Designing a minibinder for a GyrI-like domain-containing protein

Target, a GyrI-like domain-containing protein from Chitinibacter: MGHVRLVDFPGALLHGIDLITTRREGRCFRDIPRAWQRAIDNGSLIGLPHRVSSPLPLFGVVHDVSCVAEQFHYLLGAEVSAQAPAPPAGYRALQLPAGRYAVWQTEPPTEAGELTSAIMAGWEGLTAWLPSQQLQRAAGPDFEFYDARFDTAGTLELWLPVEPQLS

Starting binder: GRFRFFLFFSRRFAFDVVRGVSDEELKELFLRIFEEMEKRAEKSDSERRERIFDWFAELFDLLERGSDPEELRELLAEFDRVL

Predicted structure:
Amino acid sequence: MGHVRLVDFPGALLHGIDLITTRREGRCFRDIPRAWQRAIDNGSLIGLPHRVSSPLPLFGVVHDVSCVAEQFHYLLGAEVSAQAPAPPAGYRALQLPAGRYAVWQTEPPTEAGELTSAIMAGWEGLTAWLPSQQLQRAAGPDFEFYDARFDTAGTLELWLPVEPQLS
Amino acid sequence: GRFRFFLFFSRRFAFDVVRGVSDEELKELFLRIFEEMEKRAEKSDSERRERIFDWFAELFDLLERGSDPEELRELLAEFDRVL
């Protein structure tokens, strides 16, 4: 597909705001945008020390998914120096693993409503594309990557860890 | 102005919810309502946006439960009246 590439990612140390949420009763669809809105309003990520770049890129990371109550962690954060000290109070460190990732670049929306459709198409497209490449989802976090293109055009990347399909 | 600034971060599981629904009319209506709510959230102040985020939770919950399309329309009508 024209939207997907394979990347050998060296990993990244993130510092960010970590929340626990769930798909149950649609709660993650309130909790995640609310966390982003509050962090943006409060300058919580702009003010984070040791960032490798600012104000972008930012990461939205799904990690530590549990089958219990459909619970998972979501971290909204930024890359910091590999030598950064422990994060400030209220923030958490998260190491994104080095490895192979399938990366989907979303279509630029012409209005806000189209962004959700583009993201949904991206996760759908990644899901359908992997078997055609003899790949499967690997262990580890998946994430959204927001760089300058998000600010200028509303496009972002979806990153999914992958590995060869095994029998 | 950064009009696309971060309002709509993460719809990570939106596809999984939508794909699990067999009623095509319900899915179509849901997507239209959700897109309208997103547009309004973008144009709203922060406090109003937080109330809209509560409606996102309710909207996805209704969809995942396989609710009647009329329940989605009622939610939109209530949204129009109060927001």
């Amino acid at each position: 597909m024209g939207h997907v590439r394979l990347v050998d990612f060296p990993g990244a140390l993130l510092h960010g705001i970590d929340l626990i949420t769930t798909r149950r009763e649609g709660r993650c669809f309130r909790d995640i945008p609310r966390a982003w809105q509050r962090a943006i309003d409060n300058g919580s990520l702009i003010g984070l020390p040791h960032r490798v770049s600012s104000p972008l890129p930012l990461f939205g990371v799904v990690h530590d998914v549990s089958c219990v109550a459909e619970q998972f962690h979501y971290l909204l954060g930024a890359e910091v120096s590999a030598q950064a000290p422990a994060p400030p109070a209220g923030y958490r460190a998260l190491q994104l693993p080095a490895g192979r990732y399938a990366v989907w670049q979303t279509e630029p929306p012409t209005e806000a409503g189209e962004l959700t459709s583009a993201i949904m198409a991206g996760w759908e497209g990644l899901t359908a594309w992997l078997p055609s490449q003899q790949l499967q989802r690997a262990a580890g976090p998946d994430f959204e990557f927001y760089d300058a293109r998000f600010d200028t055009a509303g496009t972002l990347e979806l990153w999914l860890p992958v590995e060869p399909q095994l029998s | 102005g950064r009009f696309r600034f971060f309002l709509f971060f993460s719809r990570r599981f939106a596809f999984d919810v939508v794909r699990g629904v067999s009623d095509e009319e319900l899915k179509e209506l849901f997507l239209r309502i959700f897109e309208e709510m997103e547009k309004r959230a973008e144009k709203s102040d922060s406090e109003r946006r937080e109330r809209i985020f509560d409606w996102f939770a309710e909207l996805f919950d209704l969809l995942e439960r396989g609710s009647d399309p009329e329940e989605l329309r009622e939610l939109l009508a209530e949204f129009d009246r109060v927001l």

All structures and outcomes here are computed predictions, untested by experiment.

1. In predicted binding, is the Phe8Gln, Phe15Leu, Ala57Leu, Asp61His variant an improvement or a regression? Result: A large regression, so the starting binder remains the working design. Originally, loop residue Phe8 touches target Ala112 and Leu115, and Phe15 in helix 1 covers target Met120 and Glu124. In helix 3, Ala57 and Asp61 meet target Gly26 and Glu25. The variant cannot be placed reliably; lost aromatic surface or crowding at position 57 could be responsible.

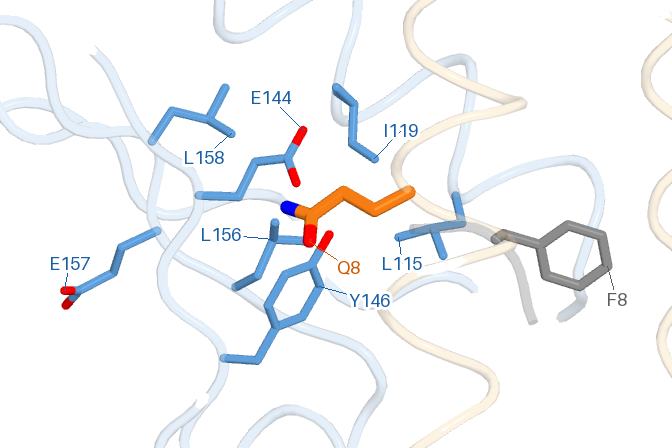
Phe8Gln overlaid on the earlier pose near target Leu115, Ile119 and Tyr146, with the old side chain gray, the new one orange and target residues blue. Only one of the repeated predictions is pictured each time, with dashes for its possible hydrogen bonds; the discussion ignores those that don't recur across predictions.

2. Would Arg11Gly with Glu50Tyr be expected to mature affinity? Result: Yes, predicted affinity rises, and both swaps enter the working design. In helix 1, Arg11 rests against target Thr116, whereas Gly11 makes a backbone hydrogen bond to target Glu144, perhaps because losing the side chain allows a closer approach. In helix 3, Tyr50 gives up Glu50's salt bridge to target Arg38 but lies along Arg34 and Gln37, hydrogen bonding to Asp41 and the Arg38 backbone. Tyrosine offers both a broad face and a polar tip. Binder Phe8 also takes over from Phe9 against target Trp36 and Tyr146. Either swap could supply the gain.

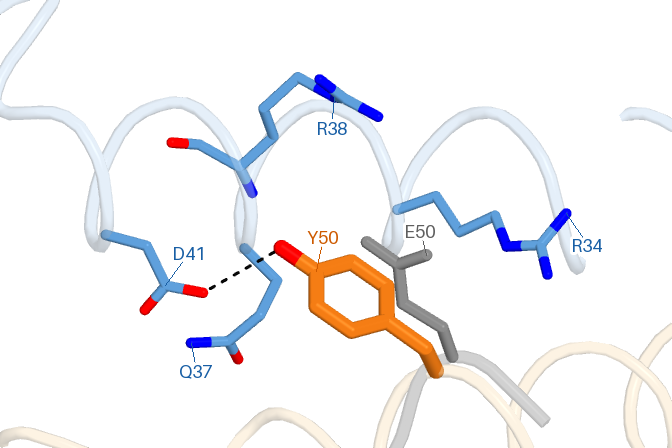
Glu50Tyr with target Arg34, Gln37, Arg38 and Asp41.

3. Is modelled binding enhanced by Phe13Ile, Phe15Ala, Glu35Lys and Leu76Ala? Result: Yes, enhanced, and all four join the working design. In helix 2, Glu35 touches only target Gly113, while Lys35 forms salt bridges with the flanking Glu111 and Glu114. Placing a positive charge beside these acids is a plausible source of the gain, though it is not tested alone. In helix 1, Ile13 keeps target Arg23, Phe29 and Phe72 but loses Val62, and Ala15 keeps Met120 while losing Trp123 and Glu124. Position 76, in helix 4, has no lasting target contact with either side chain.

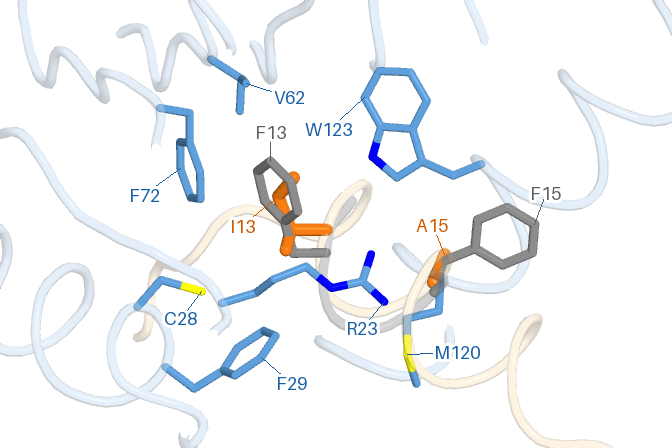
Phe13Ile and Phe15Ala with target Arg23, Phe29, Phe72, Met120 and Trp123.

4. Does Ala14Thr, Glu42Gly, Tyr50Met, Phe53Ala come out as an improvement or a regression in predicted binding? Result: A severe regression, and it is discarded. In the working design, Ala14 sits against target Phe29 and Met120, Glu42 hydrogen bonds to the target Gly113 backbone, and Phe53 spans target Arg30, Pro33, Arg34 and Gln37. No dependable binding mode emerges for the variant. Removing both helix 3 rings, along with Tyr50's hydrogen bonds, probably contributes.

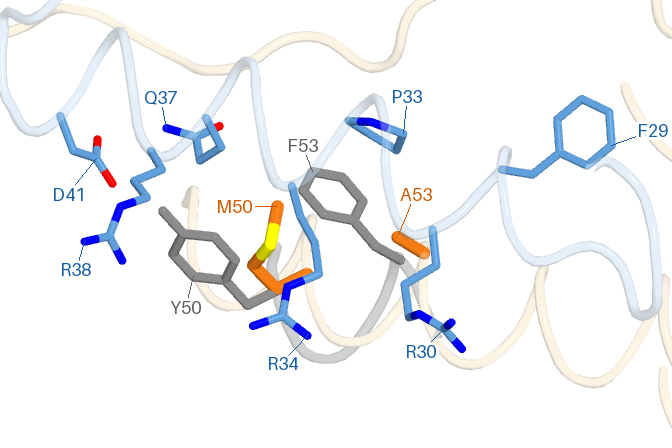
Tyr50Met and Phe53Ala overlaid on the earlier pose beside target Pro33, Arg34, Gln37 and Asp41.

5. Would Ser10Asn, Val17Glu, Phe53Leu and Phe56Tyr count as affinity-maturing? Result: No, predicted affinity erodes sharply, and the working design stands. Beforehand, Ser10 touches target Tyr74, Val17 and Phe56 both lean on target Phe29, and Phe53 covers the helix just beyond it. The variant's position is uncertain. A carboxylate and a hydroxyl may be unwelcome around the nonpolar ring of Phe29, but the other swaps could matter too.

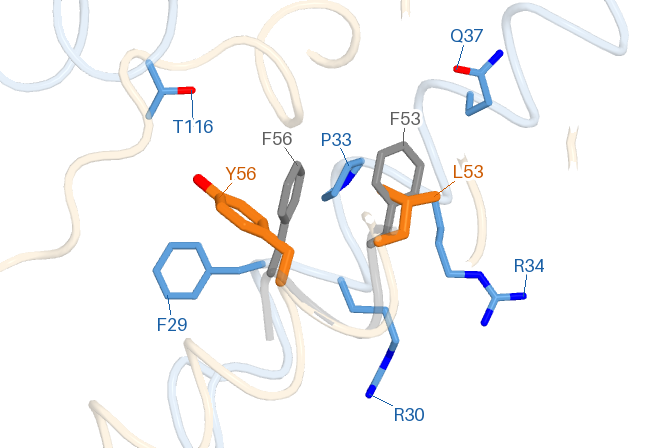
Phe53Leu and Phe56Tyr overlaid on the earlier pose near target Phe29, Pro33 and Arg34.

6. Is predicted binding enhanced by Phe5Ser, Gly11Lys, Phe53Ile and Asp54Trp? Result: No, greatly diminished, so none is kept. In the working design, Phe5 only grazes target Gln37 and Phe150, and Asp54 grazes target Arg30. The larger risks seem to be restoring a long side chain where Gly11's backbone meets target Glu144 and removing the Phe53 ring. Without a trustworthy modelled complex, these remain guesses.

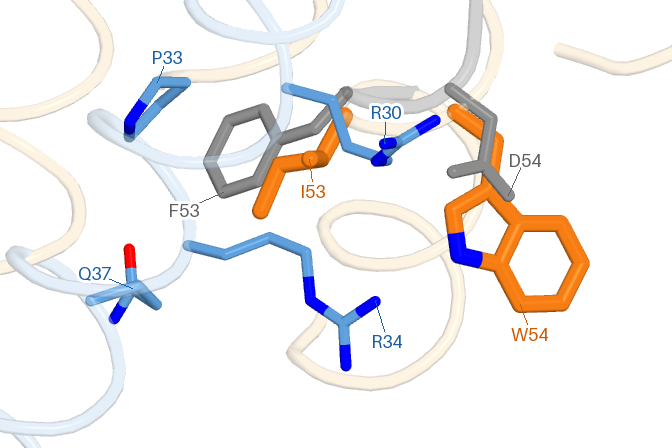
Phe53Ile and Asp54Trp overlaid on the earlier pose beside target Arg30, Pro33, Arg34 and Gln37.

7. For predicted binding, is Phe9Leu with Ala14Gly an improvement or a regression? Result: Neither; it performs on par and is not adopted. Leu9 keeps the loop's contacts with target Phe29 and Thr116 and trades Ile32 for Pro33, suggesting that an aliphatic side chain can stand in for the ring. Gly14 largely loses touch with target Phe29 and Met120, but binder Val18 and Phe60 now reach Met120, which may compensate.

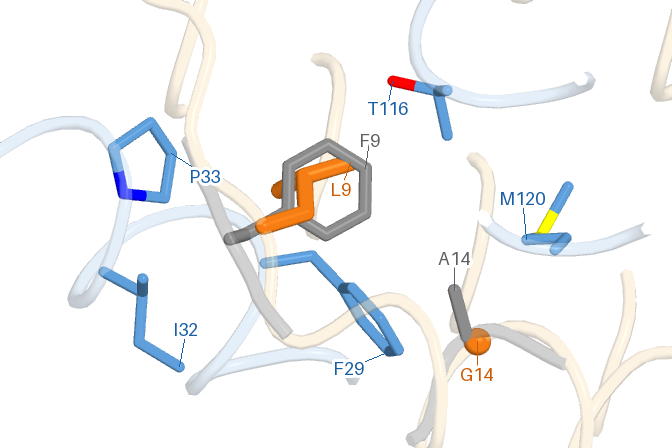
Phe9Leu and Ala14Gly with target Phe29, Ile32, Pro33, Thr116 and Met120.

8. Would Ser10Leu, Glu38Leu, Arg49Glu and Glu64Gln be expected to mature affinity? Result: No, predicted affinity erodes, and the variant is dropped. Position 10 moves from target Tyr74 to Thr116. Binder Glu38 hydrogen bonds to target Thr116 and the backbone of Leu115 and Thr116, which Leu38's nonpolar side chain cannot do. Glu49 loses Arg49's hydrogen bond to target Gln37, and Gln64 trades a salt bridge with target Arg23 for a hydrogen bond to its backbone. These polar losses plausibly add up.

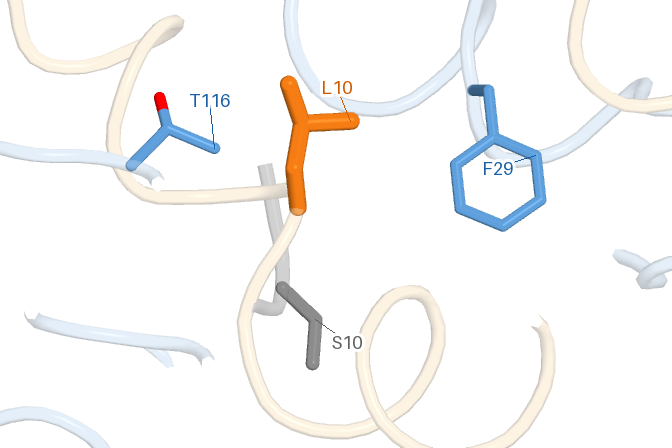
Ser10Leu near target Phe29 and Thr116, with the old binder overlaid on the new pose.

9. Is modelled binding enhanced by Phe56Ile and Asp61Asn? Result: No, essentially unaltered, so the working design stays. Ile56 only brushes target Phe29, which Phe56 contacts steadily, implying that this ring is dispensable. Asn61 touches target Glu25 as Asp61 does, and removing a negative charge beside that acid brings no evident net benefit.

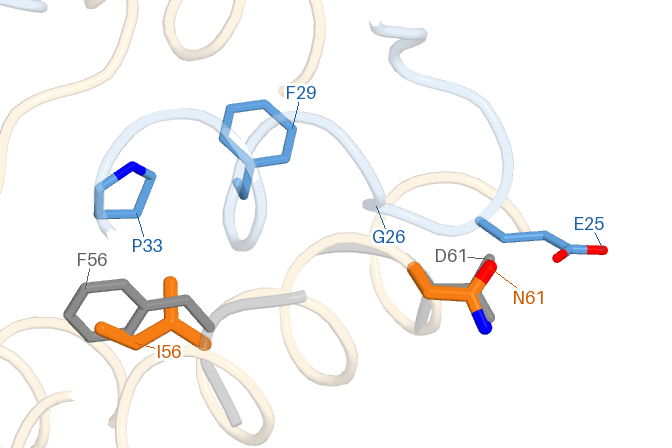
Asp61Asn and Phe56Ile with target Glu25, Gly26, Phe29 and Pro33.

10. Is Val17Ile with Leu31Tyr a predicted improvement or regression in binding? Result: Neither; it performs about equally and is left out. Ile17 preserves the nonpolar contact with target Phe29 and also reaches Arg23. In helix 2, Leu31 merely skims target Met120, while Tyr31 rests on it and on Ser117. The contacts do not explain why the added surface yields no gain.

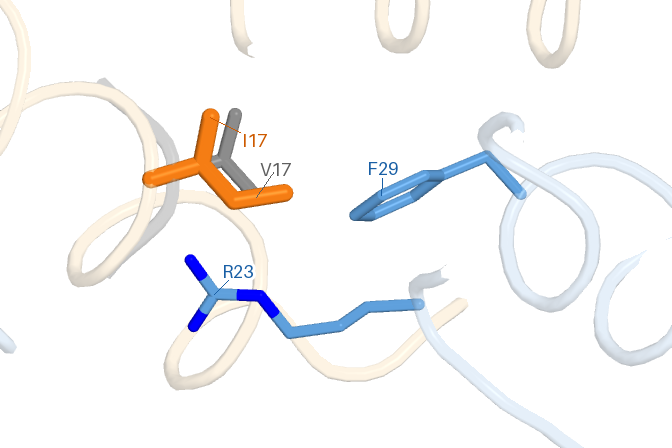
Val17Ile with target Arg23 and Phe29.

11. Would Phe6Trp, Arg12Val, Asp16Leu and Phe34Trp be considered affinity-maturing? Result: No, computed affinity falls steeply, and all are rejected. In the working design, Arg12 lies against target Trp123 and forms a salt bridge with Asp142, despite the like charge of nearby Arg137. Valine lacks that reach and charge. The tryptophans may also crowd the sites where Phe6 meets target Ile40 and Phe150 and Phe34 meets target Thr116. Asp16 hardly reaches target Arg23. The variant has no well-defined placement to help distinguish these possibilities.

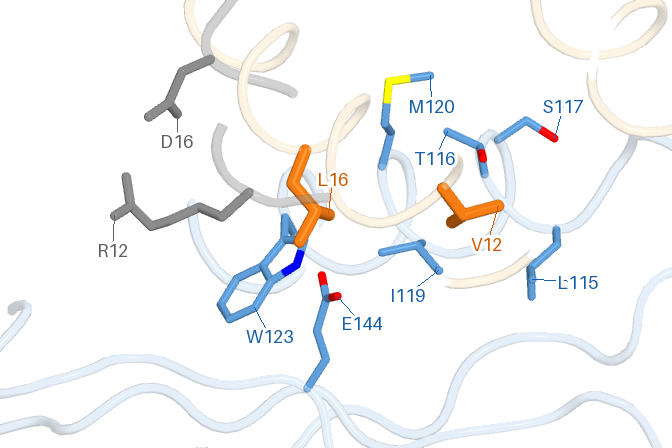
Arg12Val and Asp16Leu overlaid on the earlier pose near target Thr116, Met120, Trp123 and Glu144.

12. Is predicted binding enhanced by Lys27Arg and Leu31Tyr? Result: No, it is essentially unchanged, and neither is kept. Position 27 in helix 2 makes no sustained target contact as lysine or arginine. Tyr31 again firms up the contact with target Met120. With the same outcome beside two different companion swaps, this tyrosine appears tolerated but unnecessary.

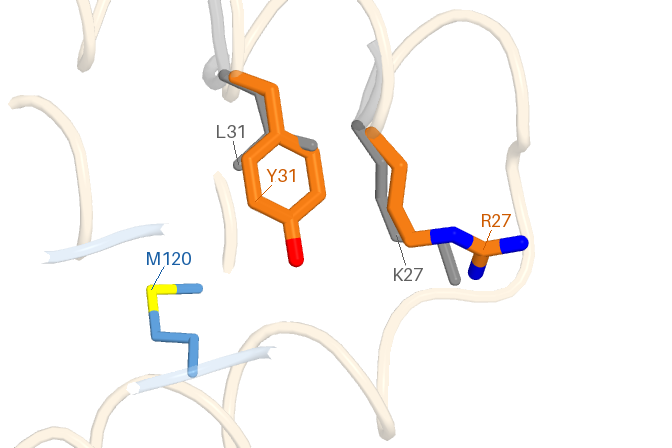
Leu31Tyr and Lys27Arg with target Met120.

13. In modelled binding, is Ile13Met, Lys35Leu, Glu38Asp, Asp54Asn an improvement or a regression? Result: A major regression, leaving the working design in place. The variant cannot be docked with confidence. Leucine cannot form Lys35's salt bridges to target Glu111 and Glu114, and aspartate may be too short for Glu38's hydrogen bonds around target Thr116. Helix 2 could thus lose much of its grip, although changing Ile13 against target Arg23, Phe29 and Phe72, or Asp54 near Arg30, may contribute.

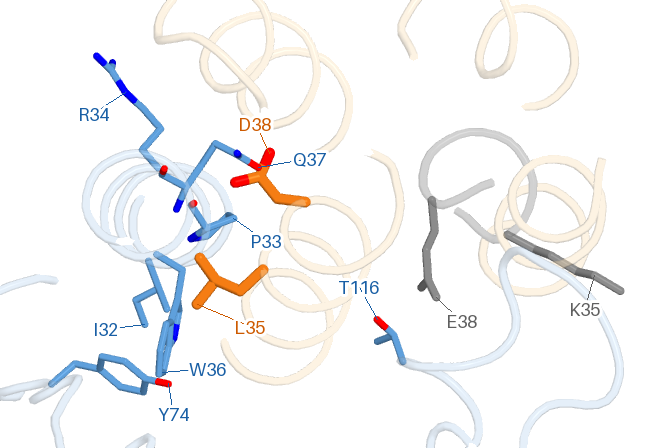
Lys35Leu and Glu38Asp overlaid on the earlier pose near target Ile32, Pro33, Trp36 and Thr116.

14. Would Phe3His, Ala15Ser, Phe53Tyr and Phe60Val be expected to mature affinity? Result: No, predicted affinity declines, and the variant is set aside. In the loop, His3 loses Phe3's contacts with target Phe150 and Asp151 and only brushes Ile40, a possible cause. Ser15 still meets target Met120, and Val60 keeps target Phe29 while adding Gly26. Tyr53 retains Phe53's contacts and adds a hydrogen bond to target Gln37, yet that does not rescue the combination.

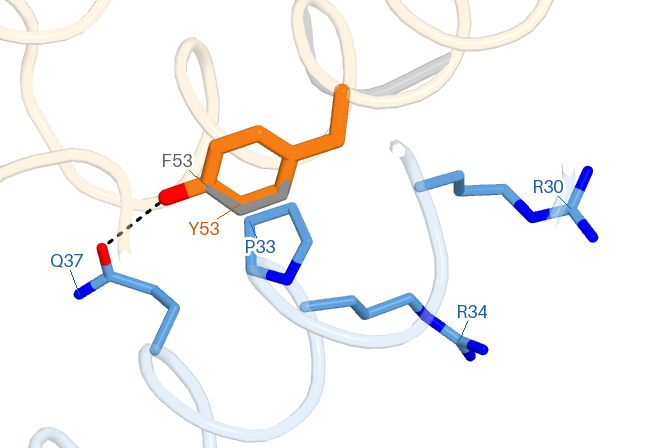
Phe53Tyr with target Arg30, Pro33, Arg34 and Gln37.

15. Is computed binding enhanced by Phe3Tyr, Leu7Gln, Arg12Tyr and Asp61Leu? Result: No, heavily diminished, and the working design is retained. Before the swaps, Phe3 meets target Phe150 and Asp151, Leu7 skims target Pro33 and Leu115, and Asp61 touches target Glu25. The variant's pose is unresolved. As in variant 11, position 12 loses the charge that pairs with target Asp142, making it a recurring suspect.

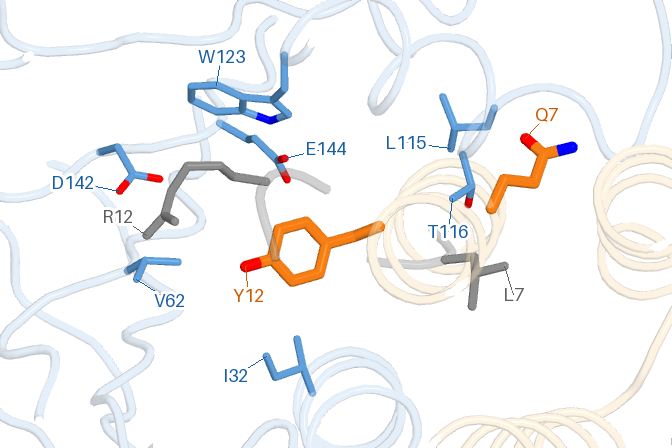
Arg12Tyr and Leu7Gln overlaid on the earlier pose near target Val62, Trp123, Asp142 and Glu144.

16. For predicted binding, is Ala14Glu, Glu42Leu, Tyr50Asn, Phe60His an improvement or a regression? Result: A large regression, so nothing carries forward. The variant finds no convincing position on the target. Glu14 and His60 bring polar groups to sites facing target Phe29, leucine lacks Glu42's hydrogen-bonding group for target Gly113, and asparagine is probably too short to reach target Asp41 as Tyr50 does. Variant 4 also alters positions 14, 42 and 50, so their effects remain entangled.

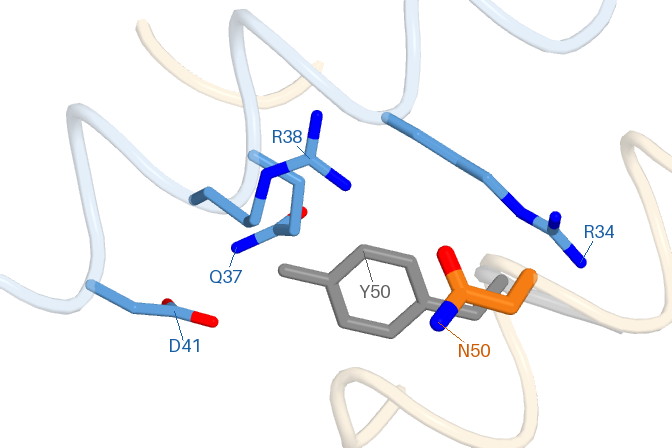
Tyr50Asn with target Arg34, Gln37, Arg38 and Asp41.

17. Would Ala15Gly with Phe53Leu be an affinity-maturing change? Result: No, modelled affinity erodes, and both are dropped. Gly15 scarcely reaches target Met120, which alanine's methyl group touches. Leu53 keeps target Pro33 and Arg34 but loses Arg30 and Gln37, and binder Ser46 loses its hydrogen bond to Gln37. Reduced coverage at either site may explain the decline. This milder outcome suggests that Phe53Leu alone does not account for variant 5.

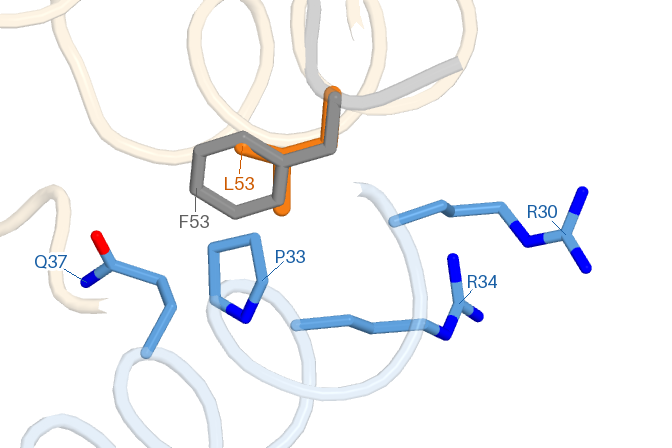
Phe53Leu with target Arg30, Pro33, Arg34 and Gln37.

18. Is predicted binding enhanced by Lys35Ala and Arg49Glu? Result: No, diminished, and the working design holds. Ala35 gives up the salt bridges to target Glu111 and Glu114 and only grazes Gly113. Glu49 makes no steady target contact, and the hydrogen bonds from binder positions 46 and 49 to target Gln37 both disappear. This fits variants 8 and 13, but does not reveal which swap costs more.

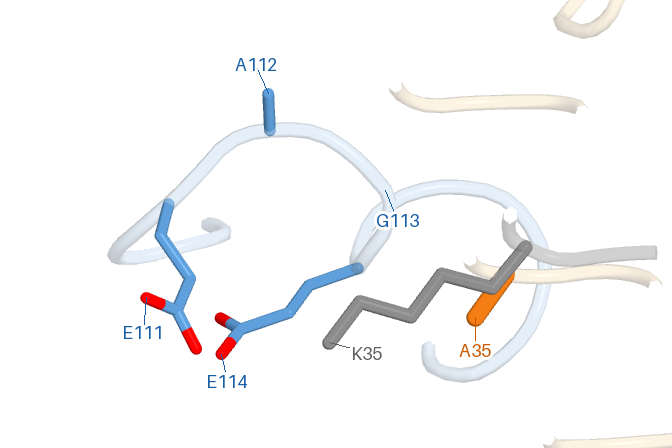
Lys35Ala with target Glu111, Ala112, Gly113 and Glu114.

The best design is variant 3, carrying Arg11Gly, Phe13Ile, Phe15Ala, Glu35Lys, Glu50Tyr and Leu76Ala. It is predicted to bind far better than the start, with a confidently modelled interface.

Final binder: GRFRFFLFFSGRIAADVVRGVSDEELKELFLRIFKEMEKRAEKSDSERRYRIFDWFAELFDLLERGSDPEELRELAAEFDRVL

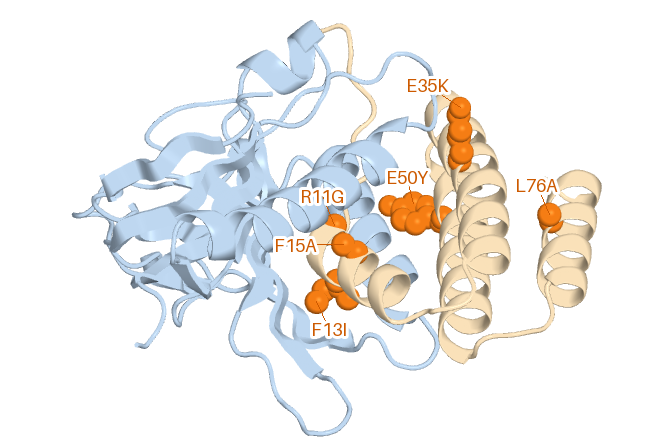
The final complex, with the target pale blue, the binder pale orange and side chains that differ from the start as orange spheres.

What does this target want from a binder? Every variant combines swaps, so individual preferences are inferences. The predictions favor nonpolar side chains around target Phe29, supplied by binder Phe9, Ile13, Ala14, Val17, Phe56 and Phe60, with some freedom of size at positions 9, 17 and 56. Binder Phe3, Phe6 and Phe8 cover the patch formed by target Trp36, Ile40, Tyr146 and Phe150. Small residues suit helix 1: Gly11 beside target Glu144, and Ala14 and Ala15 against Met120.

Along the target helix from Arg30 to Asp41, the predictions favor the rings of binder Tyr50 and Phe53, supported by hydrogen bonds from Tyr50, Ser46 and Arg49. They also favor complementary charges: binder Lys35 for target Glu111 and Glu114, Arg12 for Asp142, and Glu64 for Arg23. Binder Glu38 and Glu42 provide hydrogen bonds along target Gly113 to Thr116.

The changes to avoid, as predicted, are removing those charges or hydrogen bonds, shrinking the rings at binder positions 50 and 53, enlarging positions 11 and 14, and placing polar groups against target Phe29. Extra contact from binder position 31 brings no evident gain.